User: How does this 81-residue minibinder sit on its target, an N-acetyltransferase from Nocardia?

Target: MGDALGYTVPAERGQGLAAELCAEAYKWAAAEARVNWLGLDVRDSNARAIRFYRREGFEVAARRDHPELGVTSLVMVQPVTI

Starting binder: MREAFERLARRIAAQPQISQEELEELRRLYLLAQDEEDEEGGFFPGLLLLYRQEPDGSLRPISVVFRVGDETIAKPVAPPQ

Folding the sequences together gives this model.
Amino acid sequence: MGDALGYTVPAERGQGLAAELCAEAYKWAAAEARVNWLGLDVRDSNARAIRFYRREGFEVAARRDHPELGVTSLVMVQPVTI
Amino acid sequence: MREAFERLARRIAAQPQISQEELEELRRLYLLAQDEEDEEGGFFPGLLLLYRQEPDGSLRPISVVFRVGDETIAKPVAPPQ
């Protein structure tokens, strides 16, 4: 991580795998000049995931109802800055 | 529900692209699997979308990134019909 810390910040469960997804997404985005946003779907009830993704730079862009599932989801996005 | 997501994800991983219909189903299964995520705190790593913003401001998915086993896979989304 950063030189300034001397050892890693304690990881939250699942964060390493999410970071790997983001890293692969940025590699793919770099190969695709037409990509503007990185996005994900999260259930509105999933407060822990929402907090994590906000720290990773995502913000809520839309709310979607899925009546067949009885679920409301949030589309969270961050800009791809290359 | 994670099992269904993983089965579809494995099938898509063997394809050169994901169709619009397959993407909708993958997104649906991912939302359902989130209810089953006890061990990993509610957001098991599964699914990111790469969007192009259209001139009208809307977001069009053009690629999807997901995990199958220990691999991270990216697939282009087939154009809309």

Model: All structures and binding outcomes here are computed from models of the complex, not measured. The binder's first strand pairs with the target strand running from Asn36 to Gly39. Its sheet covers the target helix bearing Leu21 and Trp28, while its second helix lies against target Asp41, His66 and Leu69.

User: I'll name binder replacements and the target residues they touch, comparing each step with the parent, the best design so far. First come Phe43Met, Leu48Arg and Arg67Tyr. Loop residue Phe43 nestles against Phe52 and Tyr53, strand residue Leu48 against Leu21, Cys22, Leu38 and Leu40, and Arg67 pairs with Glu20. How does the variant fare?

Model: About equally, by prediction, so the parent stays. Met43 loses the aromatic contacts, but Arg48 keeps most of leucine's, probably through its hydrocarbon stem. Tyr67 trades the salt bridge for a hydrogen bond to target Leu17's backbone.

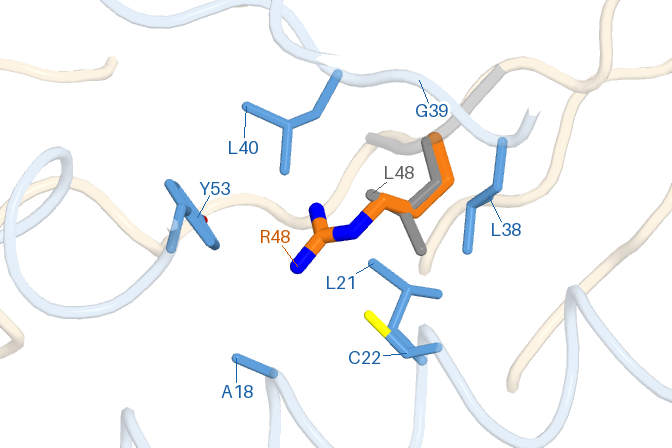
Leu48Arg near target Leu21, Leu38 and Leu40, with the old side chain gray, the new orange and target residues blue. Dashes in these pictures mark polar contacts in a single prediction; the text follows the consensus of the predictions, so the two can differ.

User: Next are Asp35Tyr, Leu59Glu and Ile62Val. Asp35 has no steady partner, while sheet residues Leu59 and Ile62 touch target Trp37 and Val35. Does the binder attach better?

Model: No, about as before in the model, and nothing is kept. Glu59 still lies against target Trp37 and adds a hydrogen bond, perhaps preserving that position's role. Tyr35 and Val62 only graze the target.

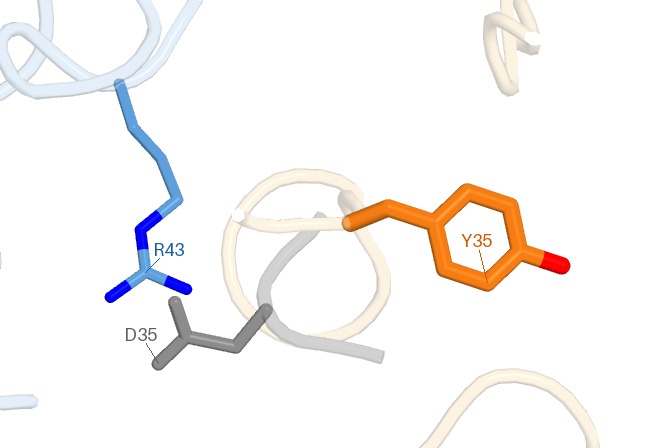
Asp35Tyr beside target Arg43.

User: Rate Gly42Ser, Gly46Phe and Tyr51Phe. The loop glycines contribute little contact; Tyr51 pairs with the target strand and covers Trp37 and Gly39.

Model: Most likely neutral for predicted binding, so the parent stands. Phe46 meets target Leu21, and Phe51 keeps the pairing while reaching Val75 and Val77, suggesting the hydroxyl is dispensable.

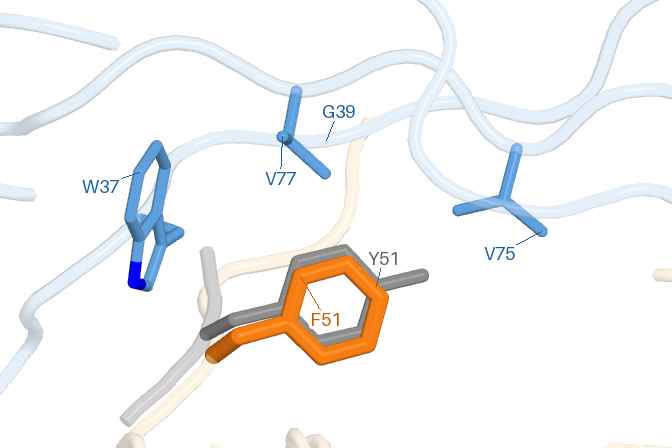
Tyr51Phe among target Trp37, Val75 and Val77.

User: Do Gly42His, Leu47Arg, Arg67Phe and Thr72Met affect binding? Gly42 is free, Leu47 skims target Leu21 and Leu40, Arg67 pairs with Glu20, and Thr72 touches Leu21 and Glu24.

Model: Yes, they weaken predicted binding and are dropped. Arg47 gains a salt bridge to target Asp41 and Met72 reaches Trp28, but the Glu20 bridge disappears. Binder Leu48 also loses much of its packing, a possible cause.

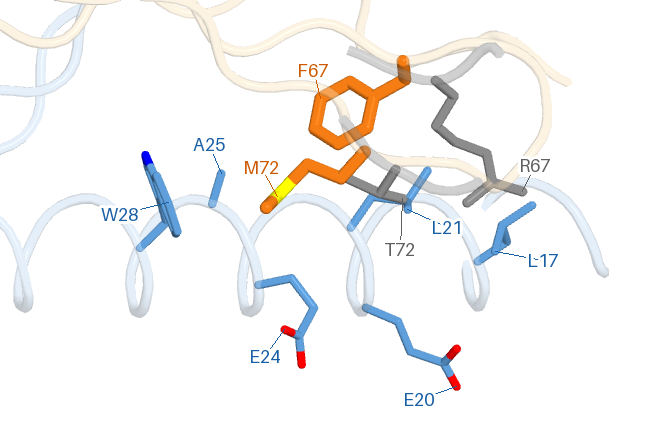
Thr72Met and Arg67Phe near target Glu20, Leu21 and Trp28.

User: Is binding tighter or looser with Pro45Gly, Leu48Val and Arg60Gln? Pro45 touches target Leu17, Leu48 occupies its hydrophobic patch, and Arg60 has no partner.

Model: Neither; predicted binding is similar, and the parent remains. Val48 touches target Leu21 and Ala25. Binder Phe44 gains a backbone hydrogen bond to target Tyr53, so a more flexible loop may offset lost packing.

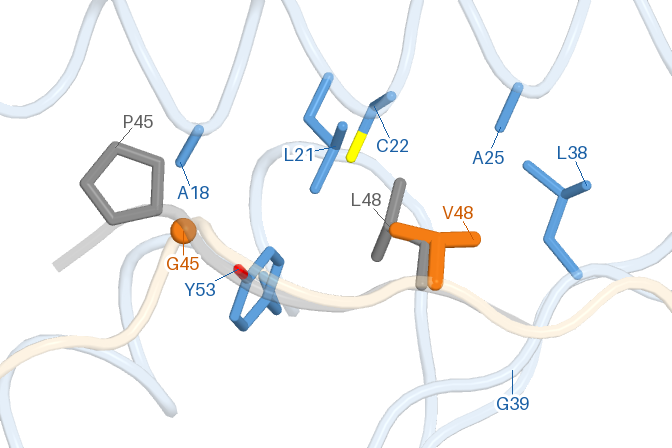
Leu48Val and Pro45Gly near target Ala18, Leu21 and Ala25.

User: Is binding diminished by Asp38Gln, Gly42Leu and Ile62Val? Only Ile62 has a steady contact, with target Val35.

Model: No, predicted binding is enhanced, and this becomes the parent. Gln38 has no steady partner and Val62 makes little contact. Leu42 rests on target Arg48 and Ala49, and its backbone hydrogen-bonds to Tyr53. That anchoring may help, though it isn't tested alone.

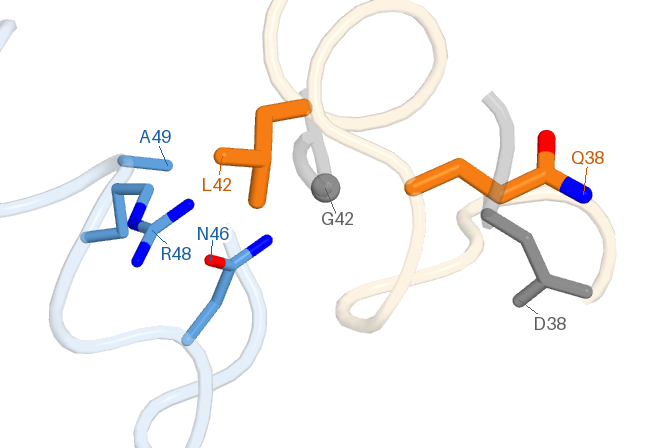
Gly42Leu and Asp38Gln near target Asn46, Arg48 and Ala49.

User: How do Leu50His, Gln53Ile and Lys75His fare? Strand residue Leu50 sits among target Trp28, Ala29, Val35 and Leu38, Gln53 meets Asn36, and Lys75 brushes Trp28.

Model: Far worse in the prediction, so they are discarded. Ile53 retains its backbone bond and His75 loses contact. His50 hydrogen-bonds to target Ala25's backbone but leaves Trp28 and Leu38; a polar ring probably suits this greasy pocket poorly.

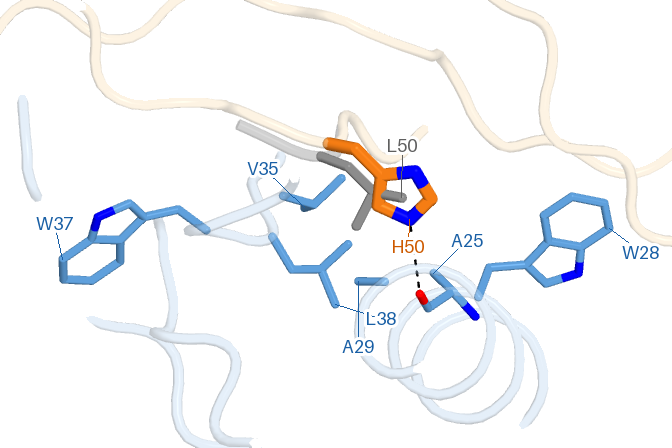
Leu50His among target Ala25, Trp28, Val35 and Leu38.

User: Do Phe43Val, Leu49Tyr and Tyr51Asn improve attachment? Phe43 touches target Phe52 and Tyr53, Leu49 pairs with Gly39, and Tyr51 covers Trp37, Gly39, Val75 and Val77.

Model: No, the variant is expected to attach less well and is dropped. Strand pairing survives and Tyr49 hydrogen-bonds to target Asp41, but Val43 touches only Leu17 and Asn51 packs only against Trp37. Lost aromatic coverage is a plausible cost.

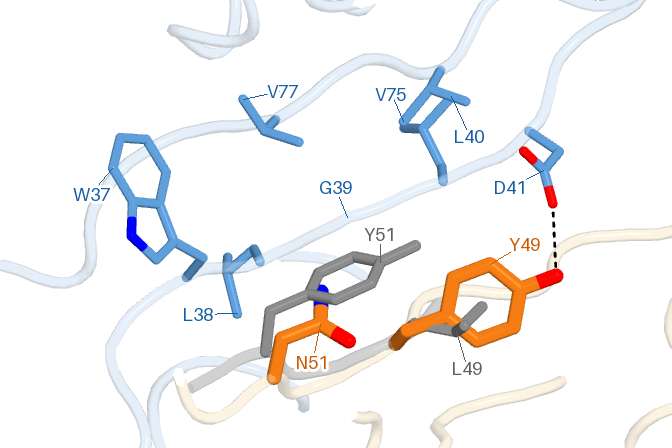
Tyr51Asn and Leu49Tyr near target Trp37, Gly39 and Asp41.

User: Rate Asp35Gly, Glu40Lys, Leu49Ile and Thr72Ile. The two helix acids lack steady partners, Leu49 pairs with target Gly39, and Thr72 touches Glu24.

Model: Most likely beneficial to predicted binding, giving a new parent. Ile72 spreads across target Glu20, Leu21 and Glu24, and Ile49 keeps the pairing. Binder Gln34, Gln38 and Gly41 gain hydrogen bonds to target Asn46, Ser45 and Arg48, respectively. Isoleucine's preference for strands may contribute, but the credit is shared.

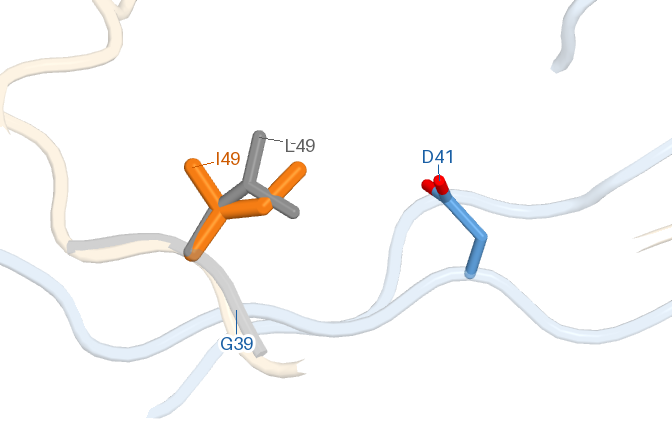
Leu49Ile beside target Gly39 and Asp41.

User: Do Leu48Ile, Ile49Phe and Leu50Ala change binding? The leucines fill their hydrophobic sites, flanking Ile49's backbone link to target Gly39.

Model: Yes, modelled binding weakens, so none is kept. Ile48 exchanges target Leu40 for Ala25, Phe49 lies over Gly39, and Ala50 reaches only Val35, probably leaving its pocket underfilled.

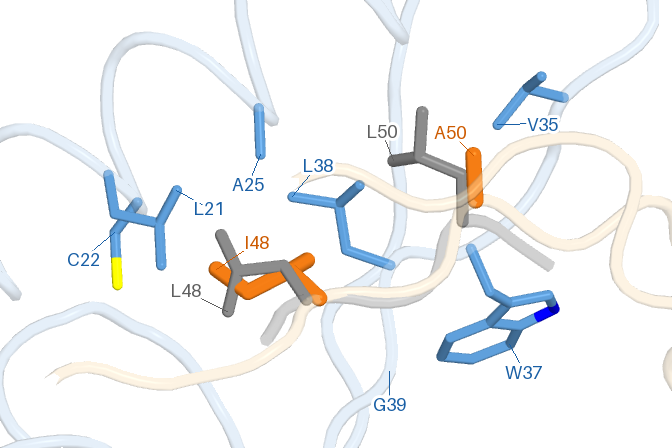
Leu48Ile and Leu50Ala near target Leu21, Val35 and Leu38.

User: Tighter or looser with Arg28Pro, Leu50Glu, Ile72Leu and Pro76Ile? Helix residue Arg28 touches target Leu69, Leu50 fills its pocket, Ile72 covers Leu21, and Pro76 rests on Trp28.

Model: Far looser, by prediction, and the variant is discarded. It finds no reliable placement, so its contacts are unknown. Proline could disrupt the helix, and glutamate would bring charge into a hydrophobic pocket.

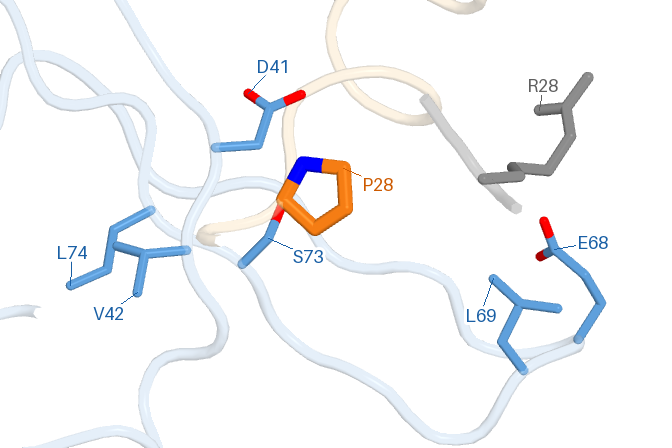
Arg28Pro near target Glu68 and Leu69, with the variant overlaid on the parent's pose.

User: Is binding diminished by Gln38Asn, Ile49Leu and Pro76Lys? Gln38 now hydrogen-bonds to target Ser45's backbone, Ile49 pairs with Gly39, and Pro76 touches Trp28.

Model: Yes, predicted binding falls, and the parent stays. Leu49 keeps the pairing, but Asn38 loses the hydrogen bond, perhaps being too short, and Lys76 only skims target Trp28.

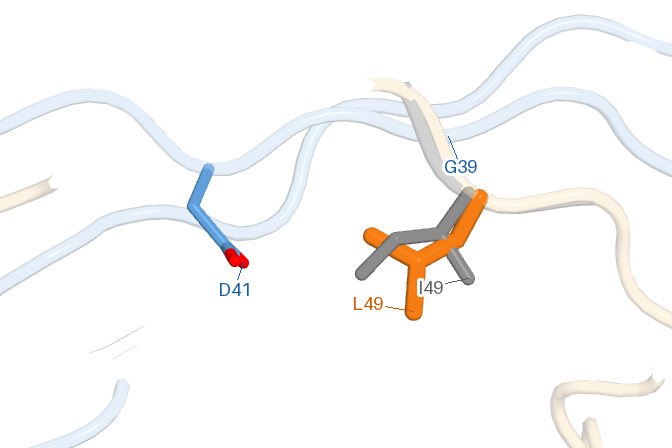
Ile49Leu beside target Gly39 and Asp41.

User: How do Leu31Phe, Leu48Phe, Tyr51Ser and Phe66Thr fare? Helix residue Leu31 touches target Asp41, His66 and Ser73, Leu48 occupies its patch, Tyr51 covers Trp37, and Phe66 brushes Leu21.

Model: Far worse in the model, so they are dropped. Thr66 changes little, and both new phenylalanines reach more target residues, though that need not mean a better fit. Ser51 keeps only its backbone bonds, again pointing to the missing ring.

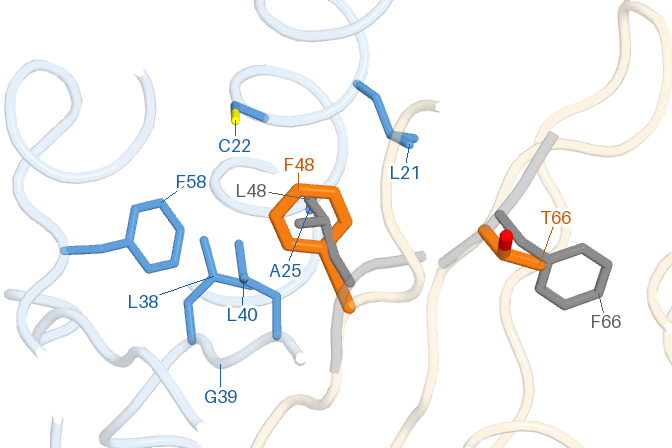
Leu48Phe and Phe66Thr near target Leu21, Leu38 and Phe58.

User: Do Leu31Asp, Leu32Asn, Gly46Ala and Arg67Tyr improve attachment? Leu31 lies against target Asp41 and His66, Leu32 against Leu69, Gly46 near Leu21, and Arg67 now on Leu17.

Model: No, predicted attachment is poorer, and the parent holds. Ala46 changes little and Tyr67 bonds to target Leu17's backbone. Asp31 hydrogen-bonds to target His66 and Ser73 but probably repels Asp41, while Asn32 largely lets go of Leu69.

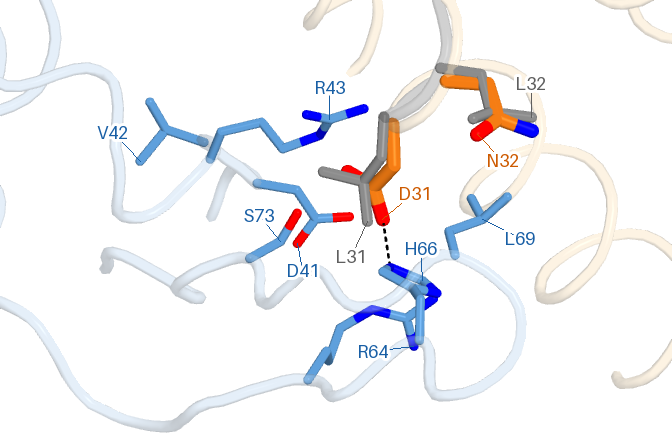
Leu31Asp and Leu32Asn near target Asp41, His66 and Leu69.

User: Rate Arg27Gln, Ile72Leu and Pro76Trp. Arg27 forms a salt bridge with target Asp41, Ile72 covers Leu21, and Pro76 meets Trp28.

Model: Most likely very harmful to predicted binding, so none is kept. Leu72 retains its partners and Trp76 still touches target Trp28. Gln27 loses the bridge, and another between binder Glu24 and target Arg64 disappears, which may explain the drop.

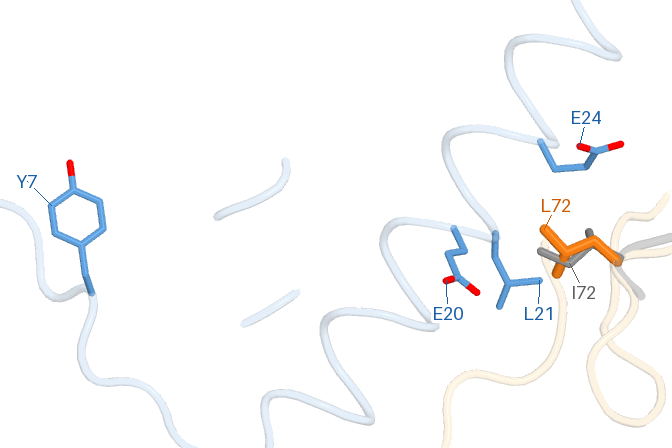
Ile72Leu against target Glu20, Leu21 and Glu24.

User: Do Glu6Asp, Pro45Ala and Leu48Ile affect binding? Glu6 has no partner, Pro45 now touches target Gly14, Leu17 and Ala18, and Leu48 sits in its patch.

Model: Yes, they weaken it in the model and are dropped. Ala45 keeps only target Ala18, and Ile48 loses Leu38 and Leu40. Glycine and valine were tolerated here earlier, so reduced packing is an incomplete explanation.

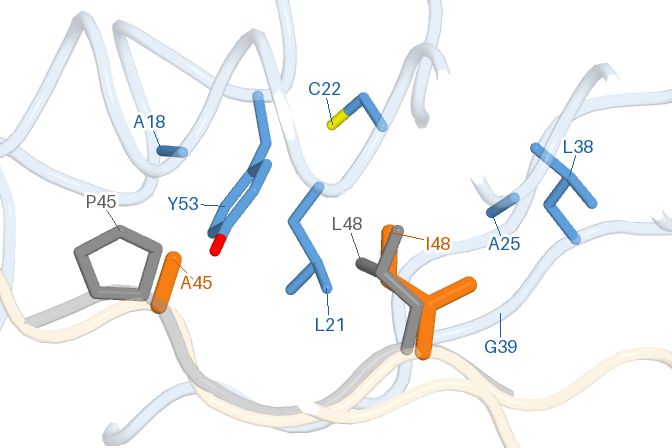
Leu48Ile and Pro45Ala near target Ala18, Leu21 and Leu38.

User: Tighter or looser with Arg28Lys, Leu47Met, Leu48Ser and Val65Met? Arg28 touches target Leu69, Leu47 skims Leu40, Leu48 occupies its patch, and Val65 meets Glu24 and Ala25.

Model: Looser, by prediction, so the parent stays. Lys28 adds a salt bridge to target Glu68, and the methionines change little. Small, polar Ser48 nearly vacates the hydrophobic patch, the likeliest cost.

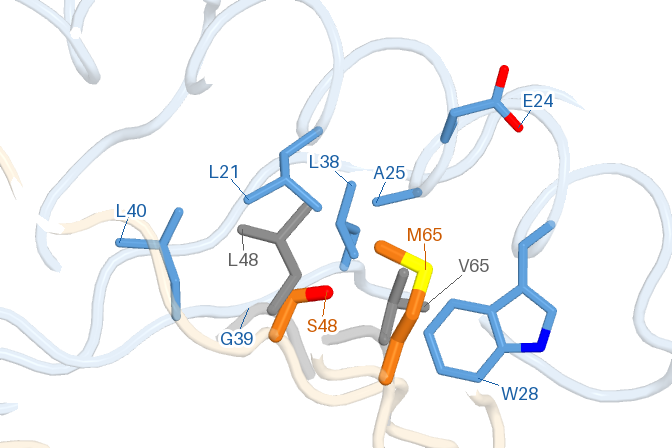
Leu48Ser and Val65Met near target Leu21, Ala25 and Leu38.

User: Is binding diminished by Gly35Asp, Ile49Phe, Arg52Gln and Leu59Ile? Gly35 brushes target Arg43, Ile49 pairs with Gly39, Arg52 hydrogen-bonds to Arg34's backbone, and Leu59 touches Trp37.

Model: Yes, predicted binding is greatly diminished, and they are discarded. Asp35 forms a salt bridge with target Arg43 and Phe49 keeps the pairing, but Gln52 and Ile59 nearly lose their partners. Binder Leu31 also loses its backbone bond to target Arg43. These losses probably outweigh the new bridge.

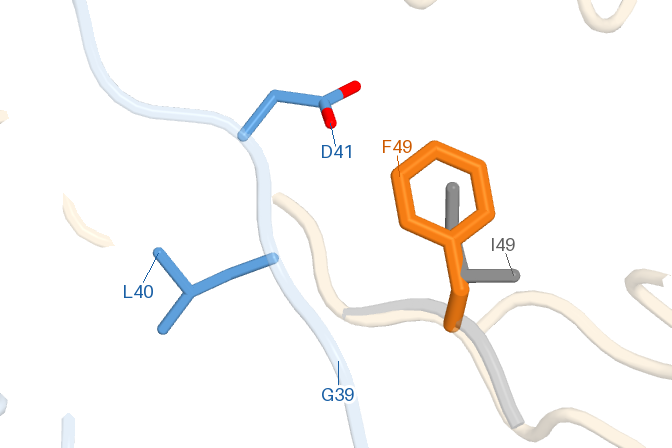
Ile49Phe beside target Gly39, Leu40 and Asp41.

User: Which design is best overall?

Model: The one carrying Asp35Gly, Asp38Gln, Glu40Lys, Gly42Leu, Leu49Ile, Ile62Val and Thr72Ile. It is predicted to bind far better than the start, with a confidently modelled interface, although Leu42's earlier contacts do not persist.

Final binder: MREAFERLARRIAAQPQISQEELEELRRLYLLAQGEEQEKGLFFPGLLILYRQEPDGSLRPVSVVFRVGDEIIAKPVAPPQ

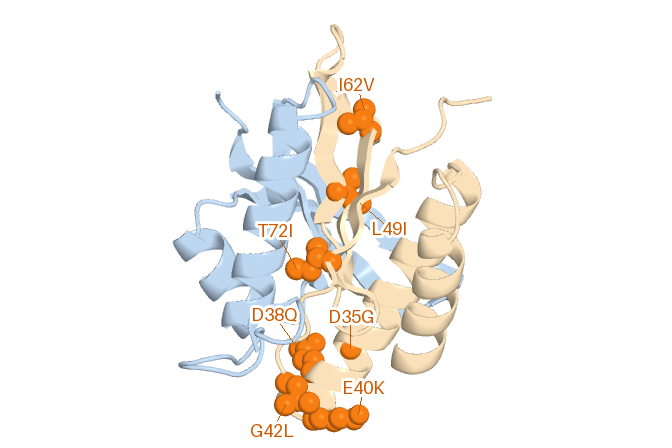
The final complex, with the target pale blue, the binder pale orange and side chains differing from the start as orange spheres.

User: What does this target want from a binder?

Model: Replacements came in groups, so individual preferences are inferences. The predictions favor a binder strand paired with target Asn36 to Gly39, carrying leucine at 48, isoleucine at 49, leucine in the hydrophobic pocket at 50 and an aromatic ring at 51. Along the target's Leu21 to Trp28 helix, they favor binder Ile72 and Pro76. On the binder's helix, they favor Arg27 opposite target Asp41, leucines at 31 and 32, and glutamines at 34 and 38 for hydrogen bonding.

They disfavor small or polar residues at binder positions 50 and 51, serine at 48, aromatics at 49, an acid facing target Asp41 and proline within the helix. An added salt bridge does not reliably make up for packing lost elsewhere.